Designing a nanobody against a ciliate cyclin-dependent kinases regulatory subunit

The target is the cyclin-dependent kinases regulatory subunit from Ciliophora. The site spans helices and loops, where a hydrophobic patch lies beside acidic side chains and exposed backbone.

The target sequence is: MPHYPDEIEYSDKYYDDEYEYRHVSLPRKIYKMIPPGKLLEEDEWRGIGVQQSRGWAHYEIHDPEPYILLFRRPLGTDPLTGKILK

The starting nanobody is: DVQLVESGGGLVNPGGSLRLSCAASGRTSFTYIMGWFRQAPGKEREFVVAILWNGETKDAVSLEGRFTISRDNAKNTVYLQINSLRPEDTAVYYCASARLINGELSFEPENIDYWGQGTLVTVSS

Co-folded model of the target and the binder:
Amino acid sequence: MPHYPDEIEYSDKYYDDEYEYRHVSLPRKIYKMIPPGKLLEEDEWRGIGVQQSRGWAHYEIHDPEPYILLFRRPLGTDPLTGKILK
Amino acid sequence: DVQLVESGGGLVNPGGSLRLSCAASGRTSFTYIMGWFRQAPGKEREFVVAILWNGETKDAVSLEGRFTISRDNAKNTVYLQINSLRPEDTAVYYCASARLINGELSFEPENIDYWGQGTLVTVSS
Repeated sequence: MPHYPDEIEYSDKYYDDEYEYRHVSLPRKIYKMIPPGKLLEEDEWRGIGVQQSRGWAHYEIHDPEPYILLFRRPLGTDPLTGKILK
Repeated sequence: DVQLVESGGGLVNPGGSLRLSCAASGRTSFTYIMGWFRQAPGKEREFVVAILWNGETKDAVSLEGRFTISRDNAKNTVYLQINSLRPEDTAVYYCASARLINGELSFEPENIDYWGQGTLVTVSS
């Protein structure tokens, strides 16, 4: 059974050698606004109410539970600008 | 930017029907709500109806279901079917689009991001 949260829920961050990751779970009524299978642009996921710093990309559809948005950004991303620090 | 182009306005007899179209182009997204306002001479612009990408609608209660919105997502076009036209329906009809903010539908004149040029509907006497 799908387990939609009552409010938008944000996971803690997790990491590999290249990226930091986070997933964000959407309530059912918010998820129903989204075209199925669409990777969201930043202005789109902000528009539906996801609030997080800059540089995050919705990079993959989680097929078993597609209302869970999978985000990543490169390690070293400036959270204020979304650009890579050099 | 989004451009909105209305069509379908004209002169119509009382009791008649009319179908307006609004084609959206440019940087469109499912996060833009589309809908219609109208402005009769000497009156403020008033909300008529809005539609989400997924087909959910919201109507102005005062219009009692005479106005039906639909959309064709492949064409980025919304349609307004106006039935049982009355002289008081004479107005300029404006297509409008607003971004979702925090998943909330807000379709008030001050929150509209894009307006069309308007199309005149005249109900003859």

All structures and outcomes here are computed predictions of the interface, untested by experiment. Numbering runs sequentially along each chain, not by an antibody scheme. Each candidate is made from the best design so far, called the reference, and only a superior candidate passes its changes on.

What happens with F30W, R99N, L100M and N102E? In CDR1, Phe30 lies against the target's Met33, Ile34, Pro35, Lys38, Leu40, Glu44 and Ile48. In CDR3, Arg99 and Leu100 graze the site, while Asn102 hydrogen-bonds to target Gly47 and Gln51. The candidate is far inferior by the score and has no reliable binding pose. Tryptophan may fit the hydrophobic patch poorly, though any of the changes could contribute.

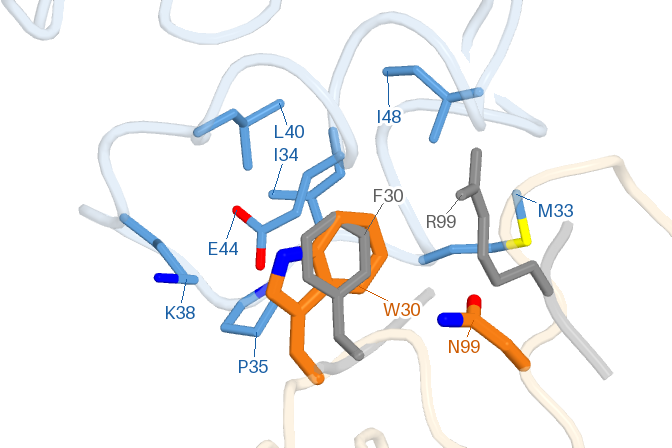
F30W and R99N are shown with target residues including Met33, Pro35 and Glu44, with old side chains gray, new ones orange and the target's blue. The close-ups each come from a single predicted structure, whose polar contacts are dashed; the discussion ignores those that don't recur across predictions.

How about G103A, S106R and P109E in CDR3? Gly103 forms backbone hydrogen bonds with target Gly47 and Ile48, while the other two make no lasting contact. Superior by the score, this candidate becomes the reference. Ala103 keeps the Gly47 bond and rests against target Ile30, Met33 and Ile48, and the binder's Asn54 gains contact with Met33. The added methyl plausibly fills a small hydrophobic hollow, although its effect is not isolated.

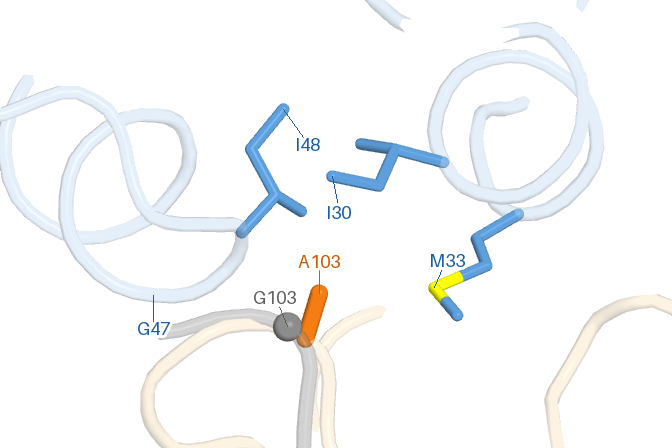
G103A is shown with target Ile30, Met33, Gly47 and Ile48.

What follows from F30L, I101Y and N102K? Phe30 covers the hydrophobic patch, Ile101 brushes target Gly47, and Asn102 bonds to that glycine's backbone. The result is far inferior by the score, with no dependable pose. Leucine may be unable to replace the ring's broad surface.

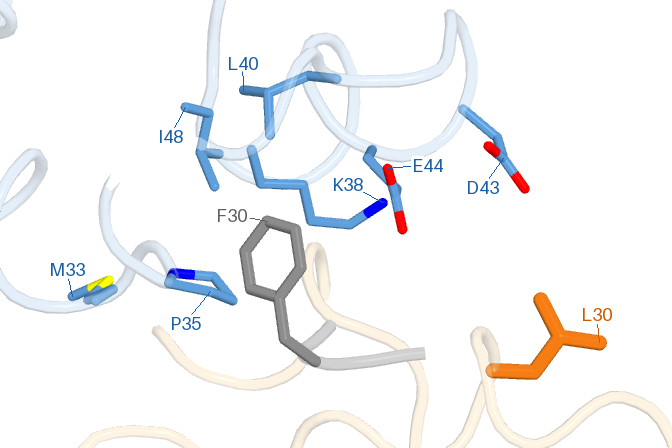
F30L is overlaid on the reference pose near target Met33, Pro35 and Leu40.

Where do T28I, T31I, M34L and I101V lead? Thr31 touches target Glu44 and Ile101 skims Gly47, while Thr28 and Met34 have no regular target partner. The candidate is superior by the score and is carried forward. Ile31 reaches target Asp43 as well as Glu44, the binder's Ser29 gains packing against Glu44, and the other changed positions behave as before. Closer packing along the acidic helix may help, as might effects within the nanobody.

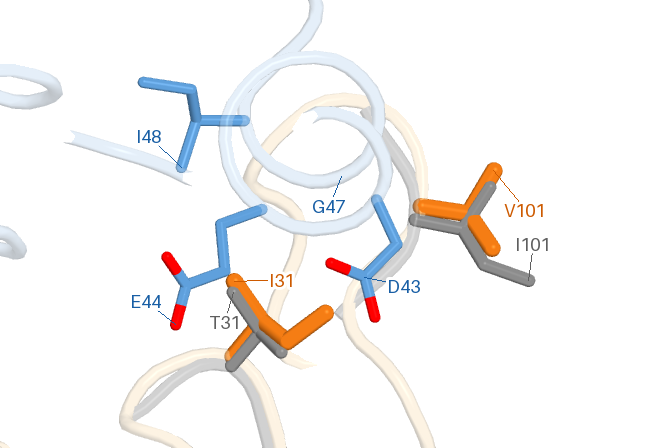
T31I and I101V appear with target Asp43, Glu44, Gly47 and Ile48.

What do R27D, W53M, L100I and N102F do? Arg27 forms a salt bridge with target Asp43, and Trp53 in CDR2 leans on target Pro35 and Pro36. Leu100 grazes target Met33 and Gly47, and Asn102 bonds to Gly47. By the score this is far inferior, and the binder cannot be placed confidently. Aspartate facing Asp43 would turn attraction into repulsion, one likely cost.

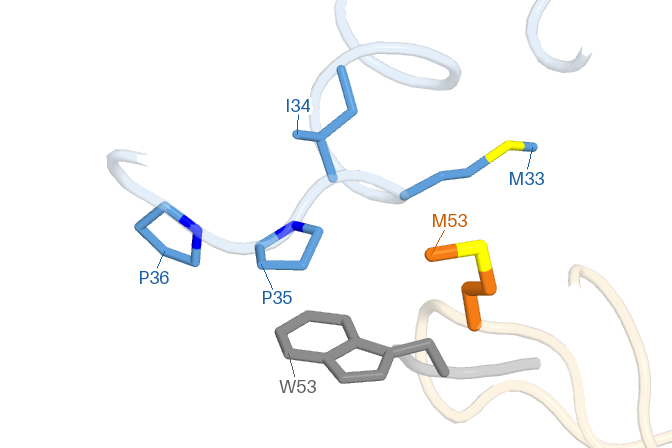
W53M is overlaid on the reference pose beside target Pro35 and Pro36.

And I31L, L100I and A103S? Ile31 meets target Asp43 and Glu44, Leu100 makes only glancing contact, and Ala103 occupies the hollow. This candidate is far inferior by the score. Leu31 trades Asp43 for Gly47, Ile100 stays peripheral, and the binder's Asn54 loses target Met33. Ser103 bonds to the backbone of target Ile48 but packs only against Ile30, suggesting that a hydroxyl poorly suits this nonpolar spot.

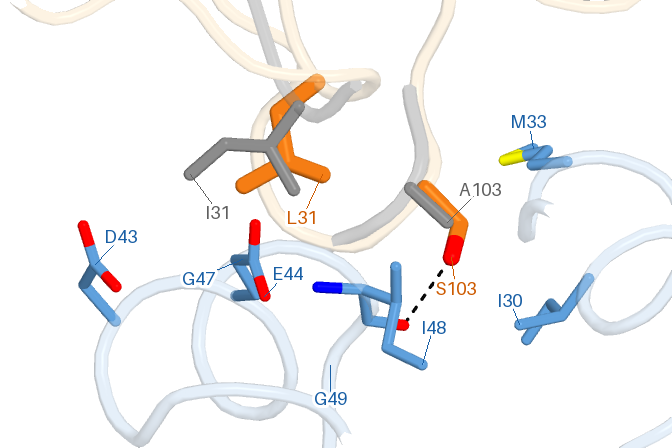
A103S and I31L appear with target Ile30, Met33, Glu44 and Ile48.

What should we expect of S29R, I31H and A103L? Ser29 hydrogen-bonds to target Glu44, Ile31 lies along the same helix, and Ala103 contacts target Ile30, Met33 and Ile48. The design is far inferior by the score and lacks a convincing pose. Leucine may overfill the hollow, or the larger CDR1 residues may crowd the helix.

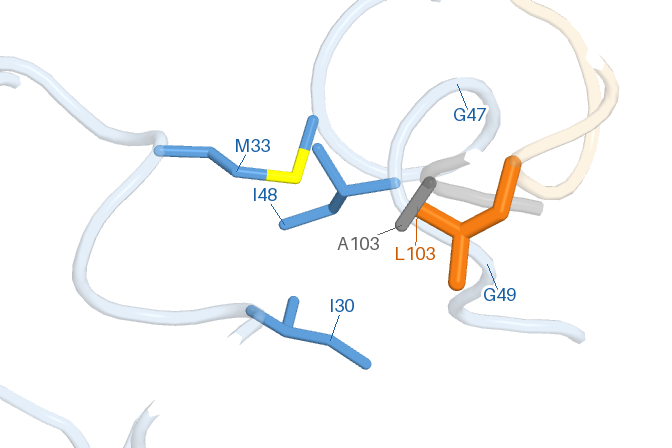
A103L is shown with target Ile30, Met33 and Ile48.

How do Y32N, W53Y and D113V fare? Of the old residues, only Trp53 steadily touches the target, at Pro35 and Pro36. The candidate is about level by the score, so the reference stays. Tyr53 retains Pro35, suggesting that another aromatic ring can serve against this proline.

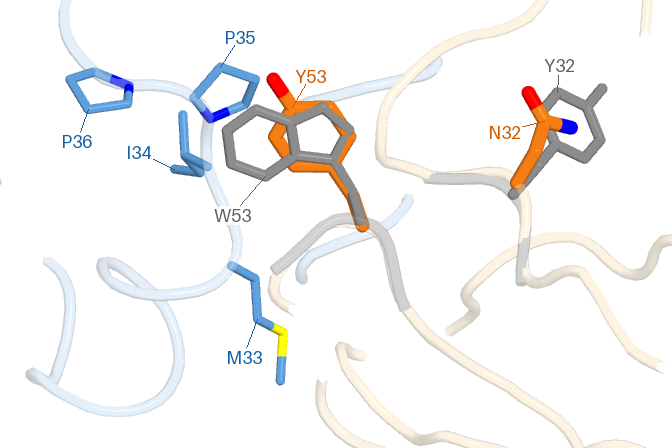
W53Y and Y32N appear with target Met33, Ile34, Pro35 and Pro36.

What comes of F30Y, N54Y, L100K and N102S? Phe30 sits on the patch, and Asn54 bonds to the backbone of target Lys32 while touching Met33. Leu100 skims Met33 and Gly47, and Asn102 bonds to Gly47. The outcome is far inferior by the score, with no trustworthy pose. An extra hydroxyl on the patch may be costly, as may losing the amide of Asn54.

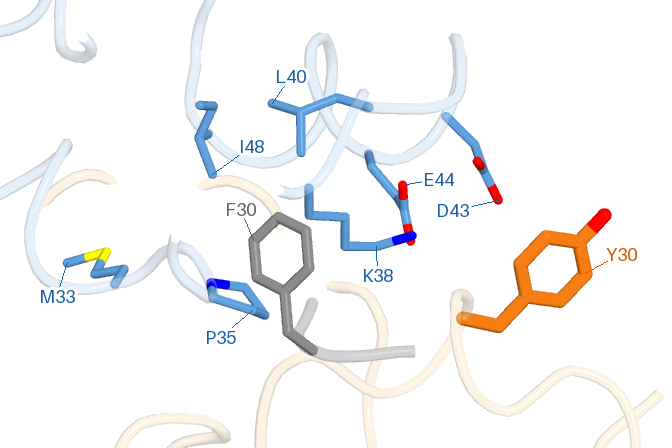
F30Y is overlaid on the reference pose near target Met33, Leu40 and Ile48.

What if the changes are F30I, I31L and N54V? The old residues contact, respectively, the target's patch, its Asp43 and Glu44, and its Lys32 and Met33. Far inferior by the score, the candidate has no settled placement. Hydrophobicity alone may not be enough at binder position 30, and valine has no side-chain donor for the Lys32 backbone.

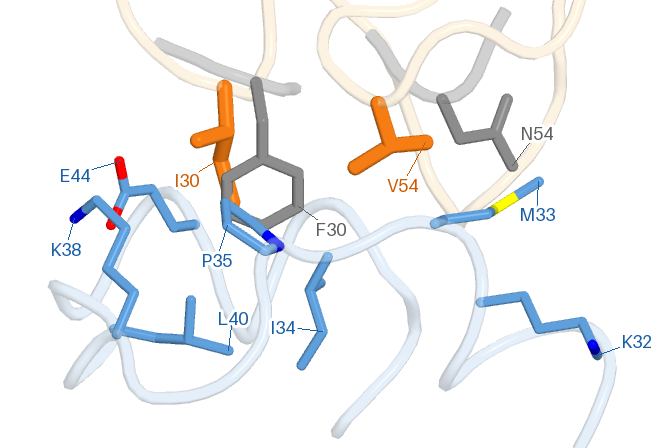
F30I and N54V appear with target Lys32, Met33, Pro35 and Leu40.

How does CDR1 respond to R27D, S29Q, F30N and I31L? Arg27, Ser29 and Ile31 engage the target's acidic pair, Asp43 and Glu44, while Phe30 covers the patch. The candidate is far inferior by the score, and its pose is uncertain. It probably suffers both from charge repulsion and from setting a polar amide against nonpolar surface.

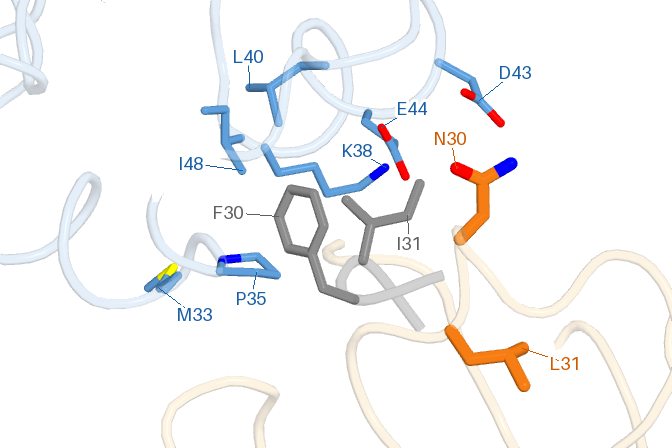
F30N and I31L are overlaid on the reference pose near target Leu40, Asp43 and Glu44.

What about L100M, V101L, N102L and A103G in CDR3? Leu100 and Val101 touch the target lightly, Asn102 and Ala103 bond to its Gly47, and Ala103 also fills the hollow. This design is inferior by the score. Both backbone bonds survive and Met100 now presses on target Met33 and Ile48, but Gly103 loses the alanine's packing. The missing methyl may outweigh what methionine adds.

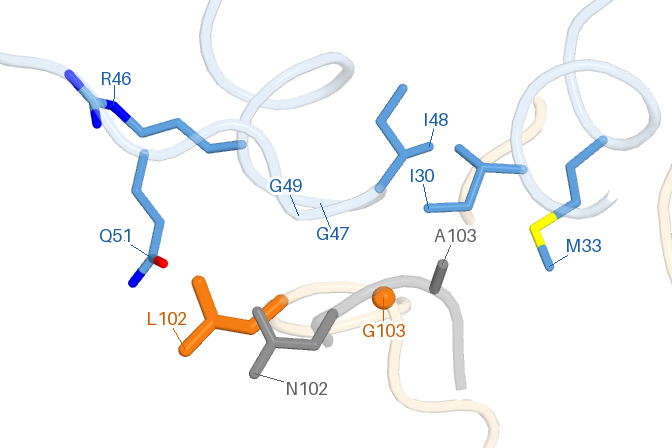
A103G and N102L appear with target Ile30, Met33, Gly47 and Gln51.

Where do S29Y, F30W and R99Y leave us? Ser29 bonds to target Glu44, Phe30 spans the patch, and Arg99 brushes target Asp43. By the score, the candidate is far inferior. Tyr99 gains hydrogen bonds to Asp43 and Trp30 bonds to Glu44, yet Trp30 loses target Met33 and Tyr29 loses the serine's bond. New polar contacts apparently cannot offset a disturbed CDR1 fit.

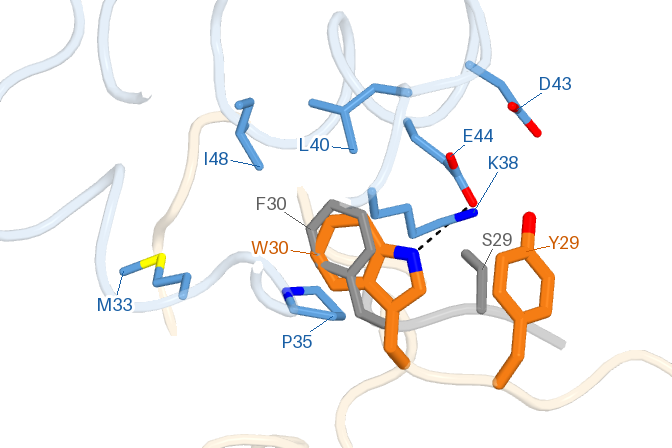
F30W and S29Y appear with target Met33, Pro35, Asp43 and Glu44.

What is the effect of Y32S, L52I and E56D? None of the old residues holds a steady contact with the target. The candidate is superior by the score and takes over as the reference. Ile52 just reaches target Met33, while Ser32 and Asp56 have no lasting partner there. The contacts do not explain the gain.

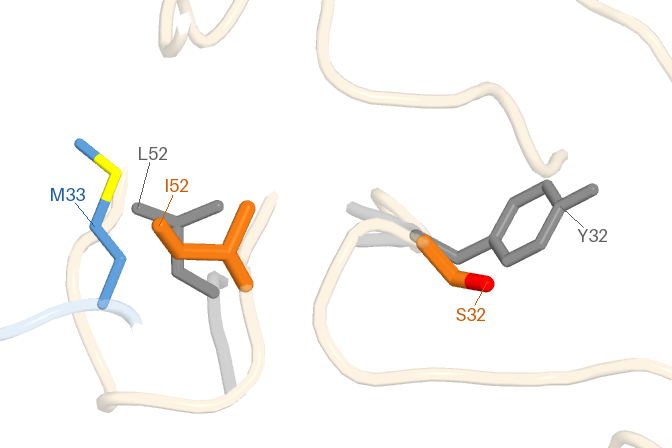
L52I and Y32S are shown with target Met33.

How do R27F, W53F and A103G compare? Arg27 pairs with target Asp43, Trp53 now lies on target Ile34 and Pro35, and Ala103 sits in the hollow. The result is far inferior by the score. Phe27 only grazes Asp43, Phe53 keeps just Pro35, and Gly103 retains only its backbone bond. Losses across all three loops probably add up.

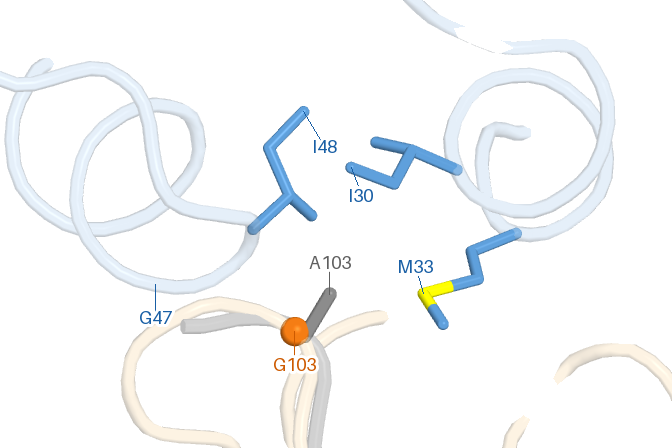
A103G is shown with target Ile30, Met33, Gly47 and Ile48.

What happens under F30E, I52L and L100V? Phe30 occupies the patch, while Ile52 and Leu100 both skim target Met33. This candidate is far inferior by the score, and no reliable pose emerges. Burying a carboxylate among hydrophobic residues and beside target Glu44 is the likeliest penalty.

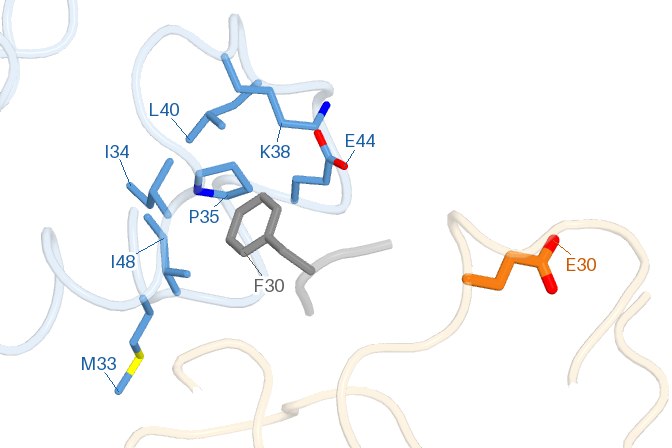
F30E is overlaid on the reference pose near target Met33, Leu40 and Glu44.

And S29G, F30Q, I52M and N54L? Ser29 touches target Glu44, Phe30 covers the patch, Ile52 brushes target Met33, and Asn54 bonds to target Lys32. The design is far inferior by the score and cannot be positioned with confidence. Losing both the ring and the asparagine's hydrogen bond could account for that.

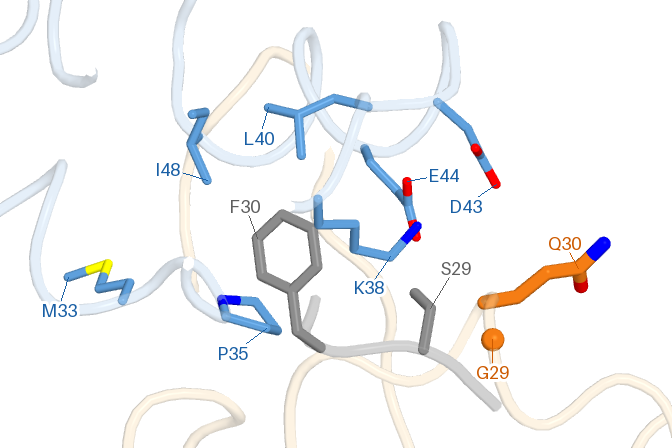
F30Q and S29G are overlaid on the reference pose near target Met33, Pro35 and Glu44.

What do S29T, I31T and N102D bring? Ser29 and Ile31 both rest on target Glu44, and Asn102 bonds to target Gly47. By the score there is little difference, and the reference stands. All those contacts persist, presumably because threonine is compact and the Gly47 bond uses only backbone atoms.

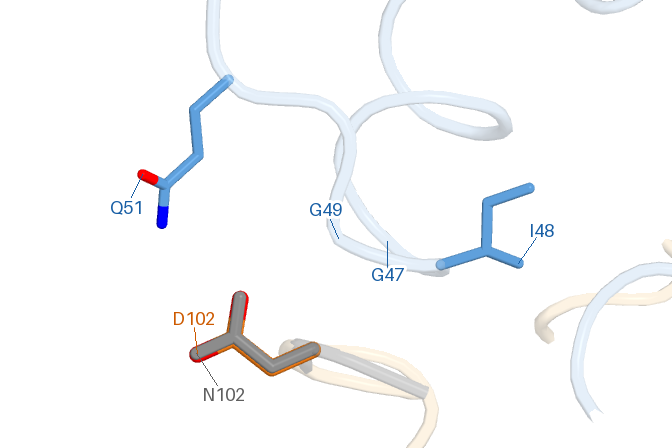
N102D is shown with target Gly47, Ile48, Gly49 and Gln51.

The best design is therefore the reference established by Y32S, L52I and E56D, which also carries T28I, T31I, M34L, I101V, G103A, S106R and P109E. It is far superior to the start by the score, and its interface is predicted with confidence.

Its sequence is: DVQLVESGGGLVNPGGSLRLSCAASGRISFISILGWFRQAPGKEREFVVAIIWNGDTKDAVSLEGRFTISRDNAKNTVYLQINSLRPEDTAVYYCASARLVNAELRFEEENIDYWGQGTLVTVSS

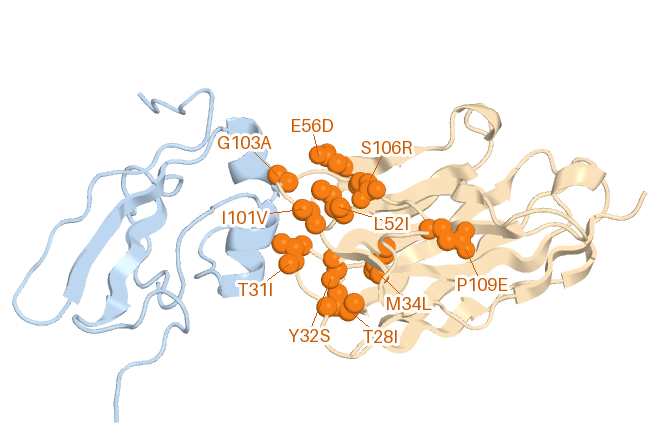
The final complex shows the target in pale blue and the binder in pale orange, with side chains that differ from the start as orange spheres.

So what does this target want? Changes always come in groups here, so each preference is an inference. The predictions favor phenylalanine at binder position 30, on the hydrophobic patch, and alanine at 103, against target Ile30, Met33 and Ile48. Around these they favor Arg27 opposite target Asp43, serine or threonine at 29 and isoleucine or threonine at 31 against target Glu44, and tryptophan or tyrosine at 53 on target Pro35. They also favor backbone bonds from 102 and 103 to target Gly47, with asparagine or aspartate at 102. Asn54 suits the backbone of target Lys32, though it is only ever replaced together with Phe30.

The predictions argue against replacing Phe30, even with another aromatic, against giving up the Arg27 salt bridge, and against making position 103 smaller, bulkier or polar. Extra contacts at the rim do not appear to repay those losses.